The target is a phosphotyrosine protein phosphatase I domain-containing protein from unclassified Candidatus Rokubacteria, and its sequence, possibly a single domain, is: MNFLFVCTGNVSRSPAAEAVFQDLTSGRYGIRSAGISRFCPRPLSRDDVGWADVVAVMEGDHRAFIVERWPDAASKVRVLEIEDRYHRHDPVLLRLLEAKLGTLLAEIEGGGMIGT

The starting design is a 92-residue minibinder: SVIVTARGEEHEFDIRDARNLRRSARRVVRRLDPRVGRAVRRVTVLRTTRMAIIDIDDANGRPIGEVVVNDGPRSPVVQVEFPDRRIVLPAQ

Modelled complex:
Amino acid sequence: MNFLFVCTGNVSRSPAAEAVFQDLTSGRYGIRSAGISRFCPRPLSRDDVGWADVVAVMEGDHRAFIVERWPDAASKVRVLEIEDRYHRHDPVLLRLLEAKLGTLLAEIEGGGMIGT
Amino acid sequence: SVIVTARGEEHEFDIRDARNLRRSARRVVRRLDPRVGRAVRRVTVLRTTRMAIIDIDDANGRPIGEVVVNDGPRSPVVQVEFPDRRIVLPAQ
Repeated sequence: MNFLFVCTGNVSRSPAAEAVFQDLTSGRYGIRSAGISRFCPRPLSRDDVGWADVVAVMEGDHRAFIVERWPDAASKVRVLEIEDRYHRHDPVLLRLLEAKLGTLLAEIEGGGMIGT
Repeated sequence: SVIVTARGEEHEFDIRDARNLRRSARRVVRRLDPRVGRAVRRVTVLRTTRMAIIDIDDANGRPIGEVVVNDGPRSPVVQVEFPDRRIVLPAQ
């Protein structure tokens, strides 16, 4: 099962999400991060969206950008609701991610639907 | 609207107005980097309810800048991206 984390710049929220989720899952899942900005370190591609089973975005506006370009991805997009106001290692960001990704993981694993 | 100051000049970004977004992005990029401003050929706007991404390309279609507008309820901000640097402009 493959997870893609998306924010705008791919420097703070989505790399932090990648790192937190890697730690929470002990490497059980495929994990990538990307940004919708063309100047970010890893710009979001069609290949990333196709590779992912779950696309976890930071804000509803990220979902809107993805769905506009790739409408078929709508059903696999989840919105974490984390604002663009933290640096990558901010303890507040890390605690928010642990909580929200912990909830996401519990939904995926607790539903008995792992690996689709 | 998100209002920011770039090198002493005010710039307004209205996510509901694509012409304003295009104009303001061109102006702020020129203000921050006149060389990029002189090279601008194409300005493309993608916008949602509270965010806009304004892509700035040269005559060859190369990305030379990008303006990201966040009109969030707590921390509105404009980020200006160049190939070599990012400039963060907090809202007034």

The site includes a target loop carrying I36, S37, R38 and F39, and a helix presenting D61, A64 and F65. The binder meets the loop largely with acidic side chains and the helix largely with nonpolar ones. All structures and outcomes here reflect a computational prediction of the interface, and none is measured in the laboratory.

The first mutant, Q79E, alters a glutamine in binder strand 6 that only grazes target D84. Computed binding is essentially unchanged, and the starting design remains the running best. The glutamate finds no lasting partner, so there is probably little to gain or lose here in this background.

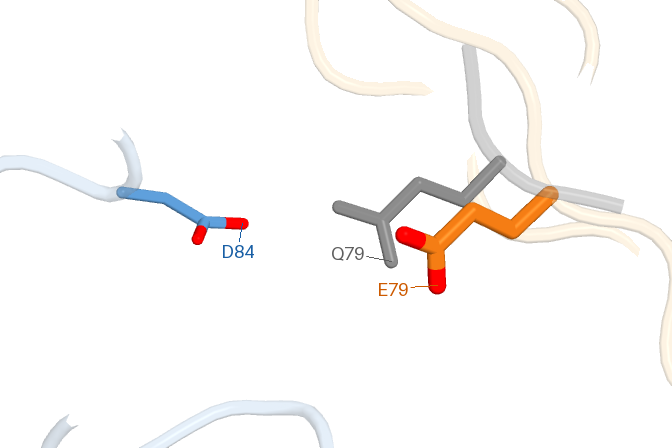
Q79E beside target D84, with the old side chain gray, the new one orange and target residues blue. Dashes in these pictures mark polar contacts in a single prediction; some don't hold up in repeat predictions, and the text doesn't count them.

D55P replaces a strand 4 aspartate that rests against target R38 and forms a salt bridge with it. The substitution is predicted to destabilize the complex severely and is dropped. The mutant cannot be placed reliably on the target. Proline lacks an amide hydrogen and restricts the backbone, so it may distort the strand.

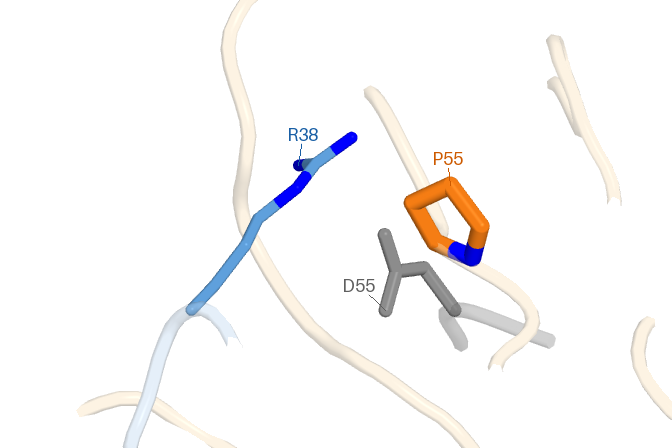
D55P, shown with target R38.

In strand 6, E81W exchanges a glutamate that lies against target F39. Computed binding goes up sharply, and this mutant becomes the running best. The tryptophan contacts target G9, S37, F39 and C40, suggesting that a broad ring fills this loop surface better than a carboxylate. Elsewhere, the binder's R50 backbone and N70 gain hydrogen bonds to target D61 and E59, respectively, while binder M51 meets target H62 and binder L46 leaves target F65.

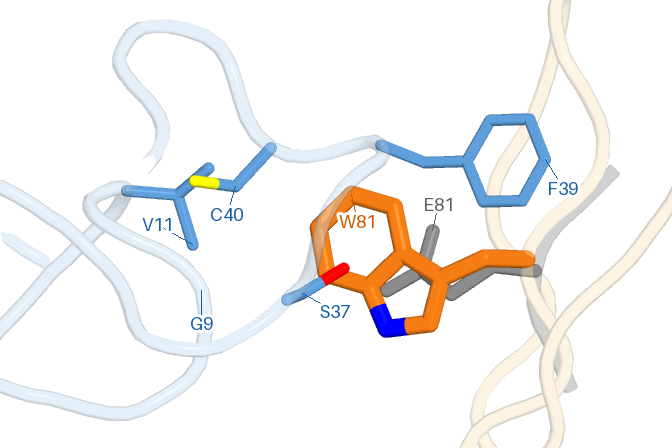
E81W among target G9, V11, S37, F39 and C40.

Binder S75, a loop residue touching target R85, is enlarged in S75F. Computed binding goes down, so the serine stays. The phenylalanine reaches target E83 as well as R85, and these contacts do not explain the loss.

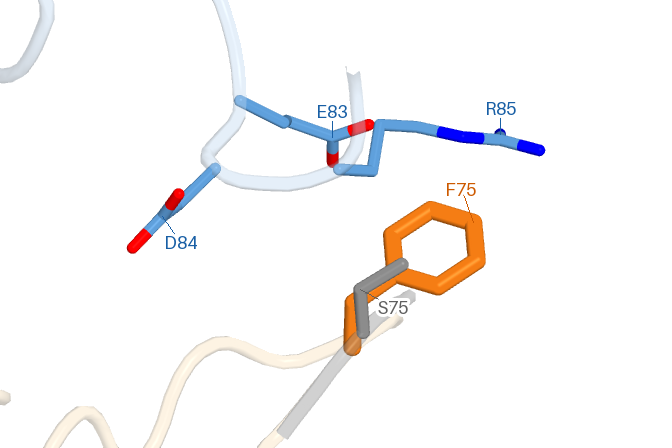
S75F near target E83, D84 and R85.

E66L replaces a strand 5 glutamate that lies along target S37, R38 and F39, hydrogen bonding to S37 and the R38 backbone and pairing with the R38 charge. A large destabilization is predicted, and the glutamate is retained. No dependable bound arrangement emerges, plausibly because leucine can supply none of these polar interactions.

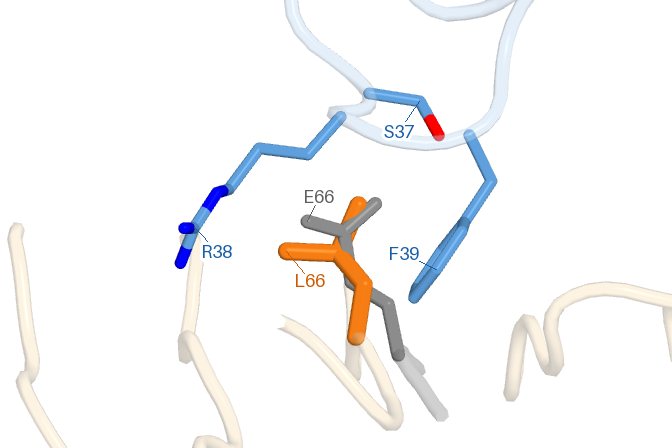
E66L with target S37, R38 and F39.

T48L alters a binder loop threonine that hydrogen bonds to target D61 and sits against D61, A64 and F65. The substitution is predicted to stabilize the complex and joins E81W in the running best. Leucine gives up the hydrogen bond but touches the same residues, while binder L46 regains target F65 and binder M51 loses target H62 and F65. Nonpolar coverage of this helix appears to be worth more than the bond.

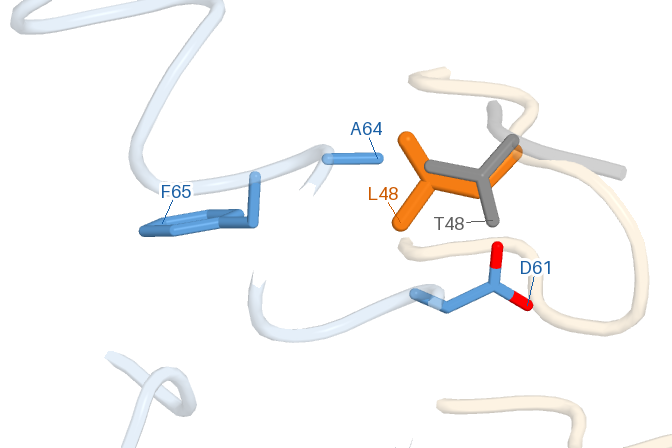
T48L against target D61, A64 and F65.

V77H changes a strand 6 valine that scarcely reaches target D84. Computed binding goes up, and the histidine is carried forward. It lies against D84 and hydrogen bonds to it, probably giving the carboxylate a polar partner that valine cannot provide. The bond from binder N70 to target E59 is lost.

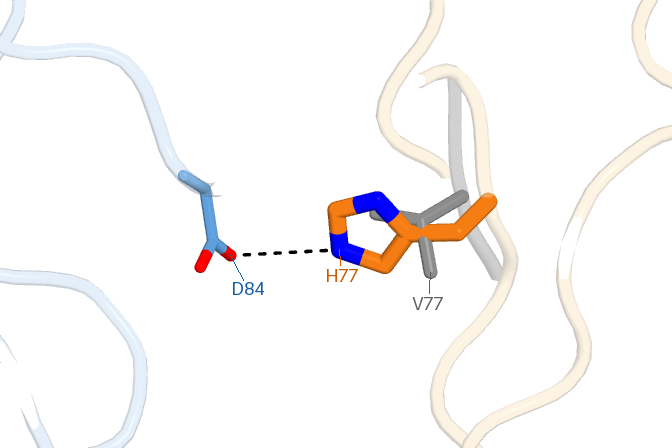
V77H beside target D84.

In strand 4, I56F alters a residue whose backbone hydrogen bonds to target R38. Predicted stability holds level, and the substitution is set aside. That bond persists, as is reasonable for a main-chain contact, although the one from binder G65 to target R38 disappears.

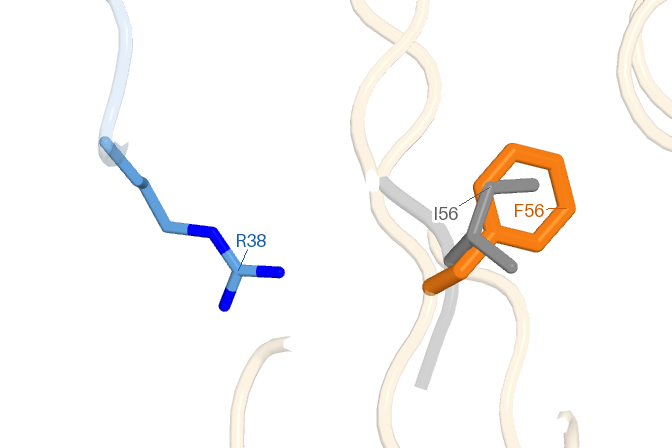
I56F with target R38.

V68I lengthens a strand 5 valine in contact with target T8. The complex is predicted to be more stable, making this mutant the running best. Isoleucine touches both T8 and target S37, and binder N70 recovers its bond to target E59. The extra carbon likely fills a small gap while preserving the branched shape that suits a strand.

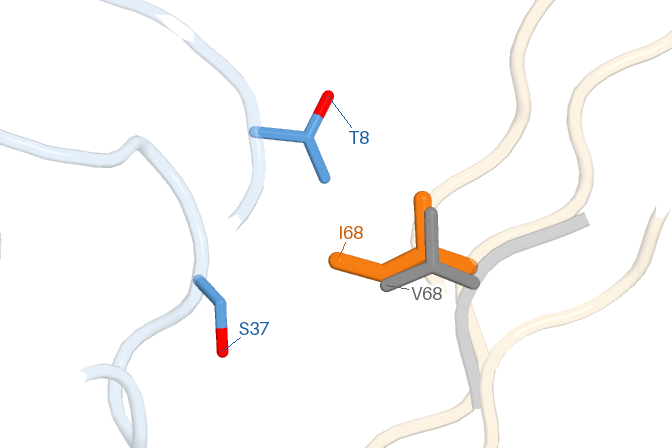
V68I alongside target T8 and S37.

S75Y returns to the binder loop serine that contacts target R85. Computed binding hardly moves, and the serine is kept. Tyrosine also rests on R85, with no new partner. The contacts leave unclear why it is tolerated when phenylalanine, in an earlier background, is not.

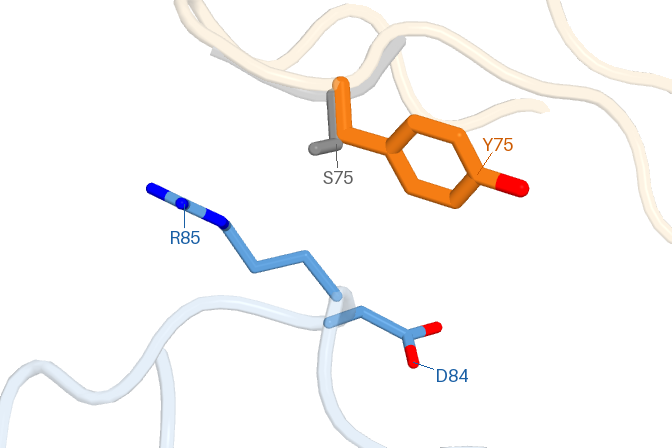
S75Y near target D84 and R85.

D55W exchanges the strand 4 aspartate that forms a salt bridge with target R38. The predicted effect is neutral, leaving the running best as it is. Tryptophan lies against target R38 and R69, while binder P73 loses target E83. New packing may offset the missing charge pair, which suggests that the cost of D55P arises mainly in the backbone.

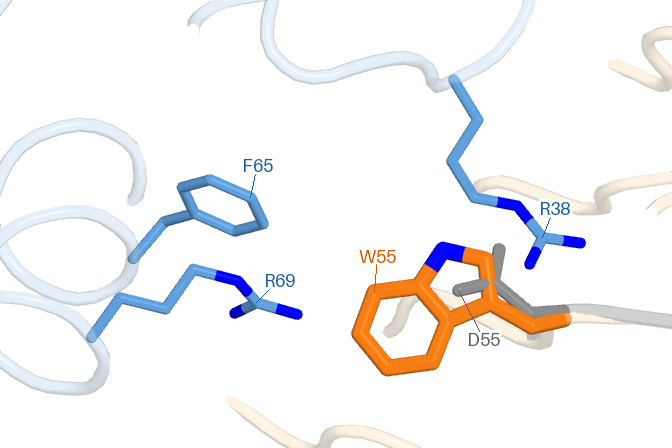
D55W with target R38, F65 and R69.

E66R reverses the charge of the strand 5 glutamate that hydrogen bonds to target S37 and the R38 backbone. Computed binding goes down steeply, and the mutant is discarded. Arginine still touches the loop and bonds to the backbone of target I36, but it loses the original bonds and brings positive charge close to R38. Binder P73 also leaves target E83. Together with E66L, this points to a specific need for the glutamate's hydrogen bond acceptors.

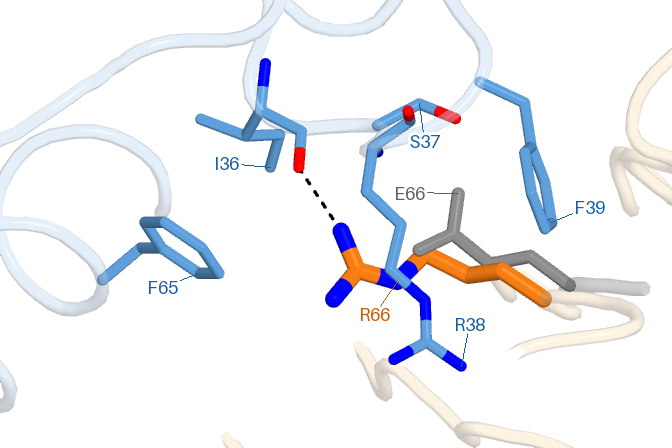
E66R among target I36, S37, R38, F39 and F65.

In strand 3, L46K replaces a leucine resting on target F65. No appreciable change in stability is predicted, and leucine remains. Lysine keeps the F65 contact, presumably through its aliphatic stem, and forms a salt bridge with target E68, while binder T49 gains a hydrogen bond to target D61. The cost of removing water from these polar groups may cancel their benefit.

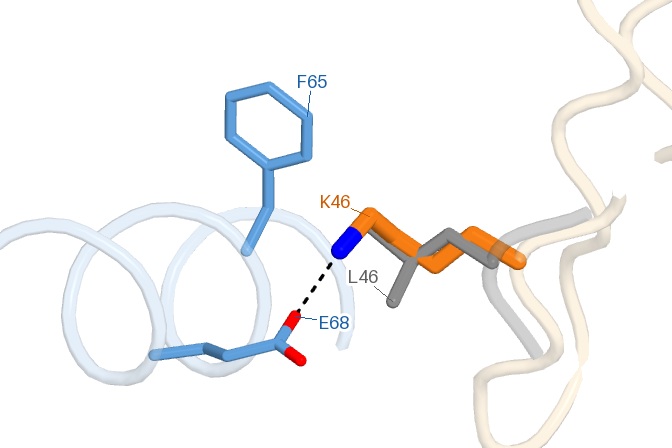
L46K beside target F65 and E68.

Q79G removes the strand 6 glutamine side chain, which in the running best now hydrogen bonds to target D84. This is predicted to destabilize the complex and is not adopted. Glycine makes no persistent target contact, and binder N70 loses its bond to target E59. Both the missing bonds and a more flexible strand could contribute, whereas the neutral Q79E keeps a side chain and has no D84 bond to lose.

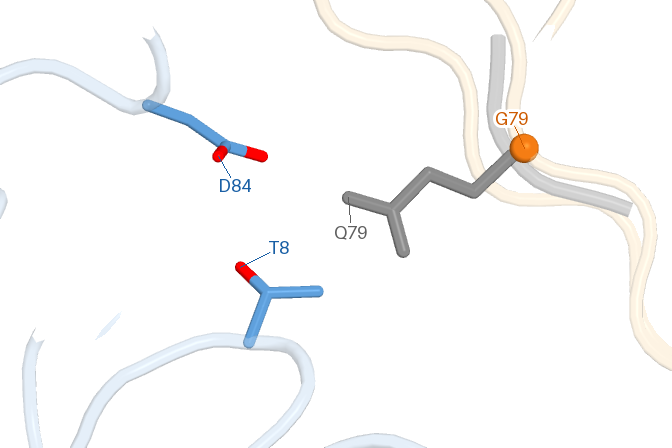
Q79G with target T8 and D84.

G65A adds a methyl group to a strand 5 glycine whose backbone bonds to target R38. Computed binding stays about the same, so the glycine is retained. Alanine only brushes target R38 and F39, implying, as with I56F, that this particular bond is dispensable.

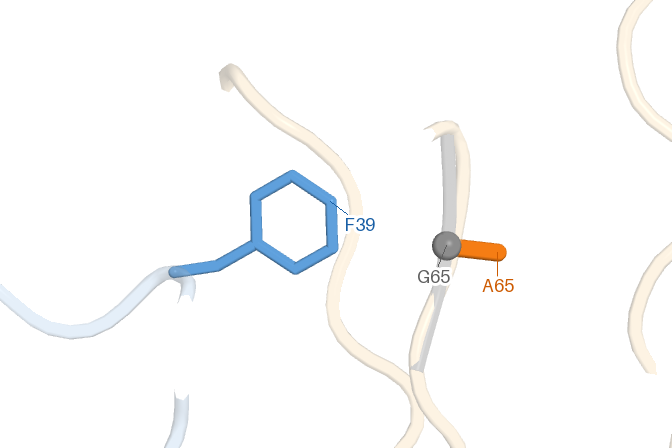
G65A near target F39.

P73R replaces a binder loop proline that leans on target E83. The mutant is predicted to be about as stable as the running best and is not taken further. Arginine settles on no target residue despite the nearby acid, and the proline contact seems to matter little.

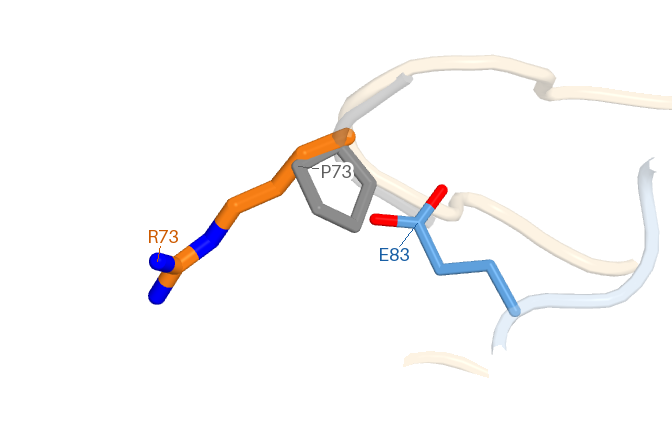
P73R with target E83.

M51G truncates a strand 4 methionine that meets target D61 through both packing and a backbone hydrogen bond. Computed binding goes down, and methionine is kept. The backbone bond survives, but the packing is gone, as is the bond from binder N70 to target E59. The side chain probably helps both to cover the helix and to steady the strand.

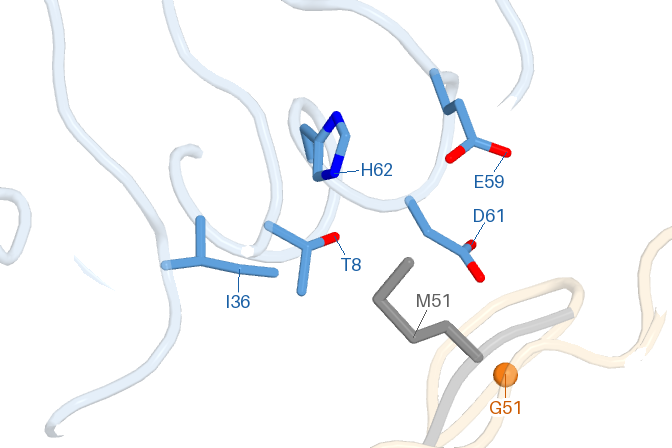
M51G among target T8, I36, E59, D61 and H62.

The best design overall is T48L/V68I/V77H/E81W, with a confidently modelled interface and computed binding far above that of the start. Its sequence is: SVIVTARGEEHEFDIRDARNLRRSARRVVRRLDPRVGRAVRRVTVLRLTRMAIIDIDDANGRPIGEVIVNDGPRSPHVQVWFPDRRIVLPAQ

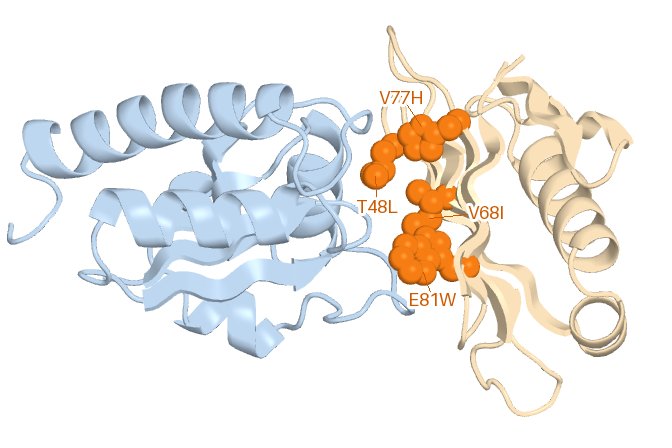
The whole final complex, with the target pale blue, the binder pale orange and the side chains that differ from the start as orange spheres.

The predictions favor a binder that covers the target loops around G9 and F39 with a large aromatic side chain at position 81, an isoleucine at 68 and a glutamate at 66 to accept hydrogen bonds. Against the target helix bearing D61 and F65, they favor nonpolar bulk, with leucine at binder position 48 and methionine at 51. Target D84 is best served by hydrogen bonding partners, histidine at binder position 77 and glutamine at 79.

The binder substitutions to avoid, on the same computed evidence, are proline at 55, leucine or arginine at 66, glycine at 51 or 79, and phenylalanine at 75. Binder positions 46, 56, 65 and 73 tolerate the replacements tried, and neither adding a salt bridge at 46 nor trading one for tryptophan packing at 55 appreciably shifts predicted binding.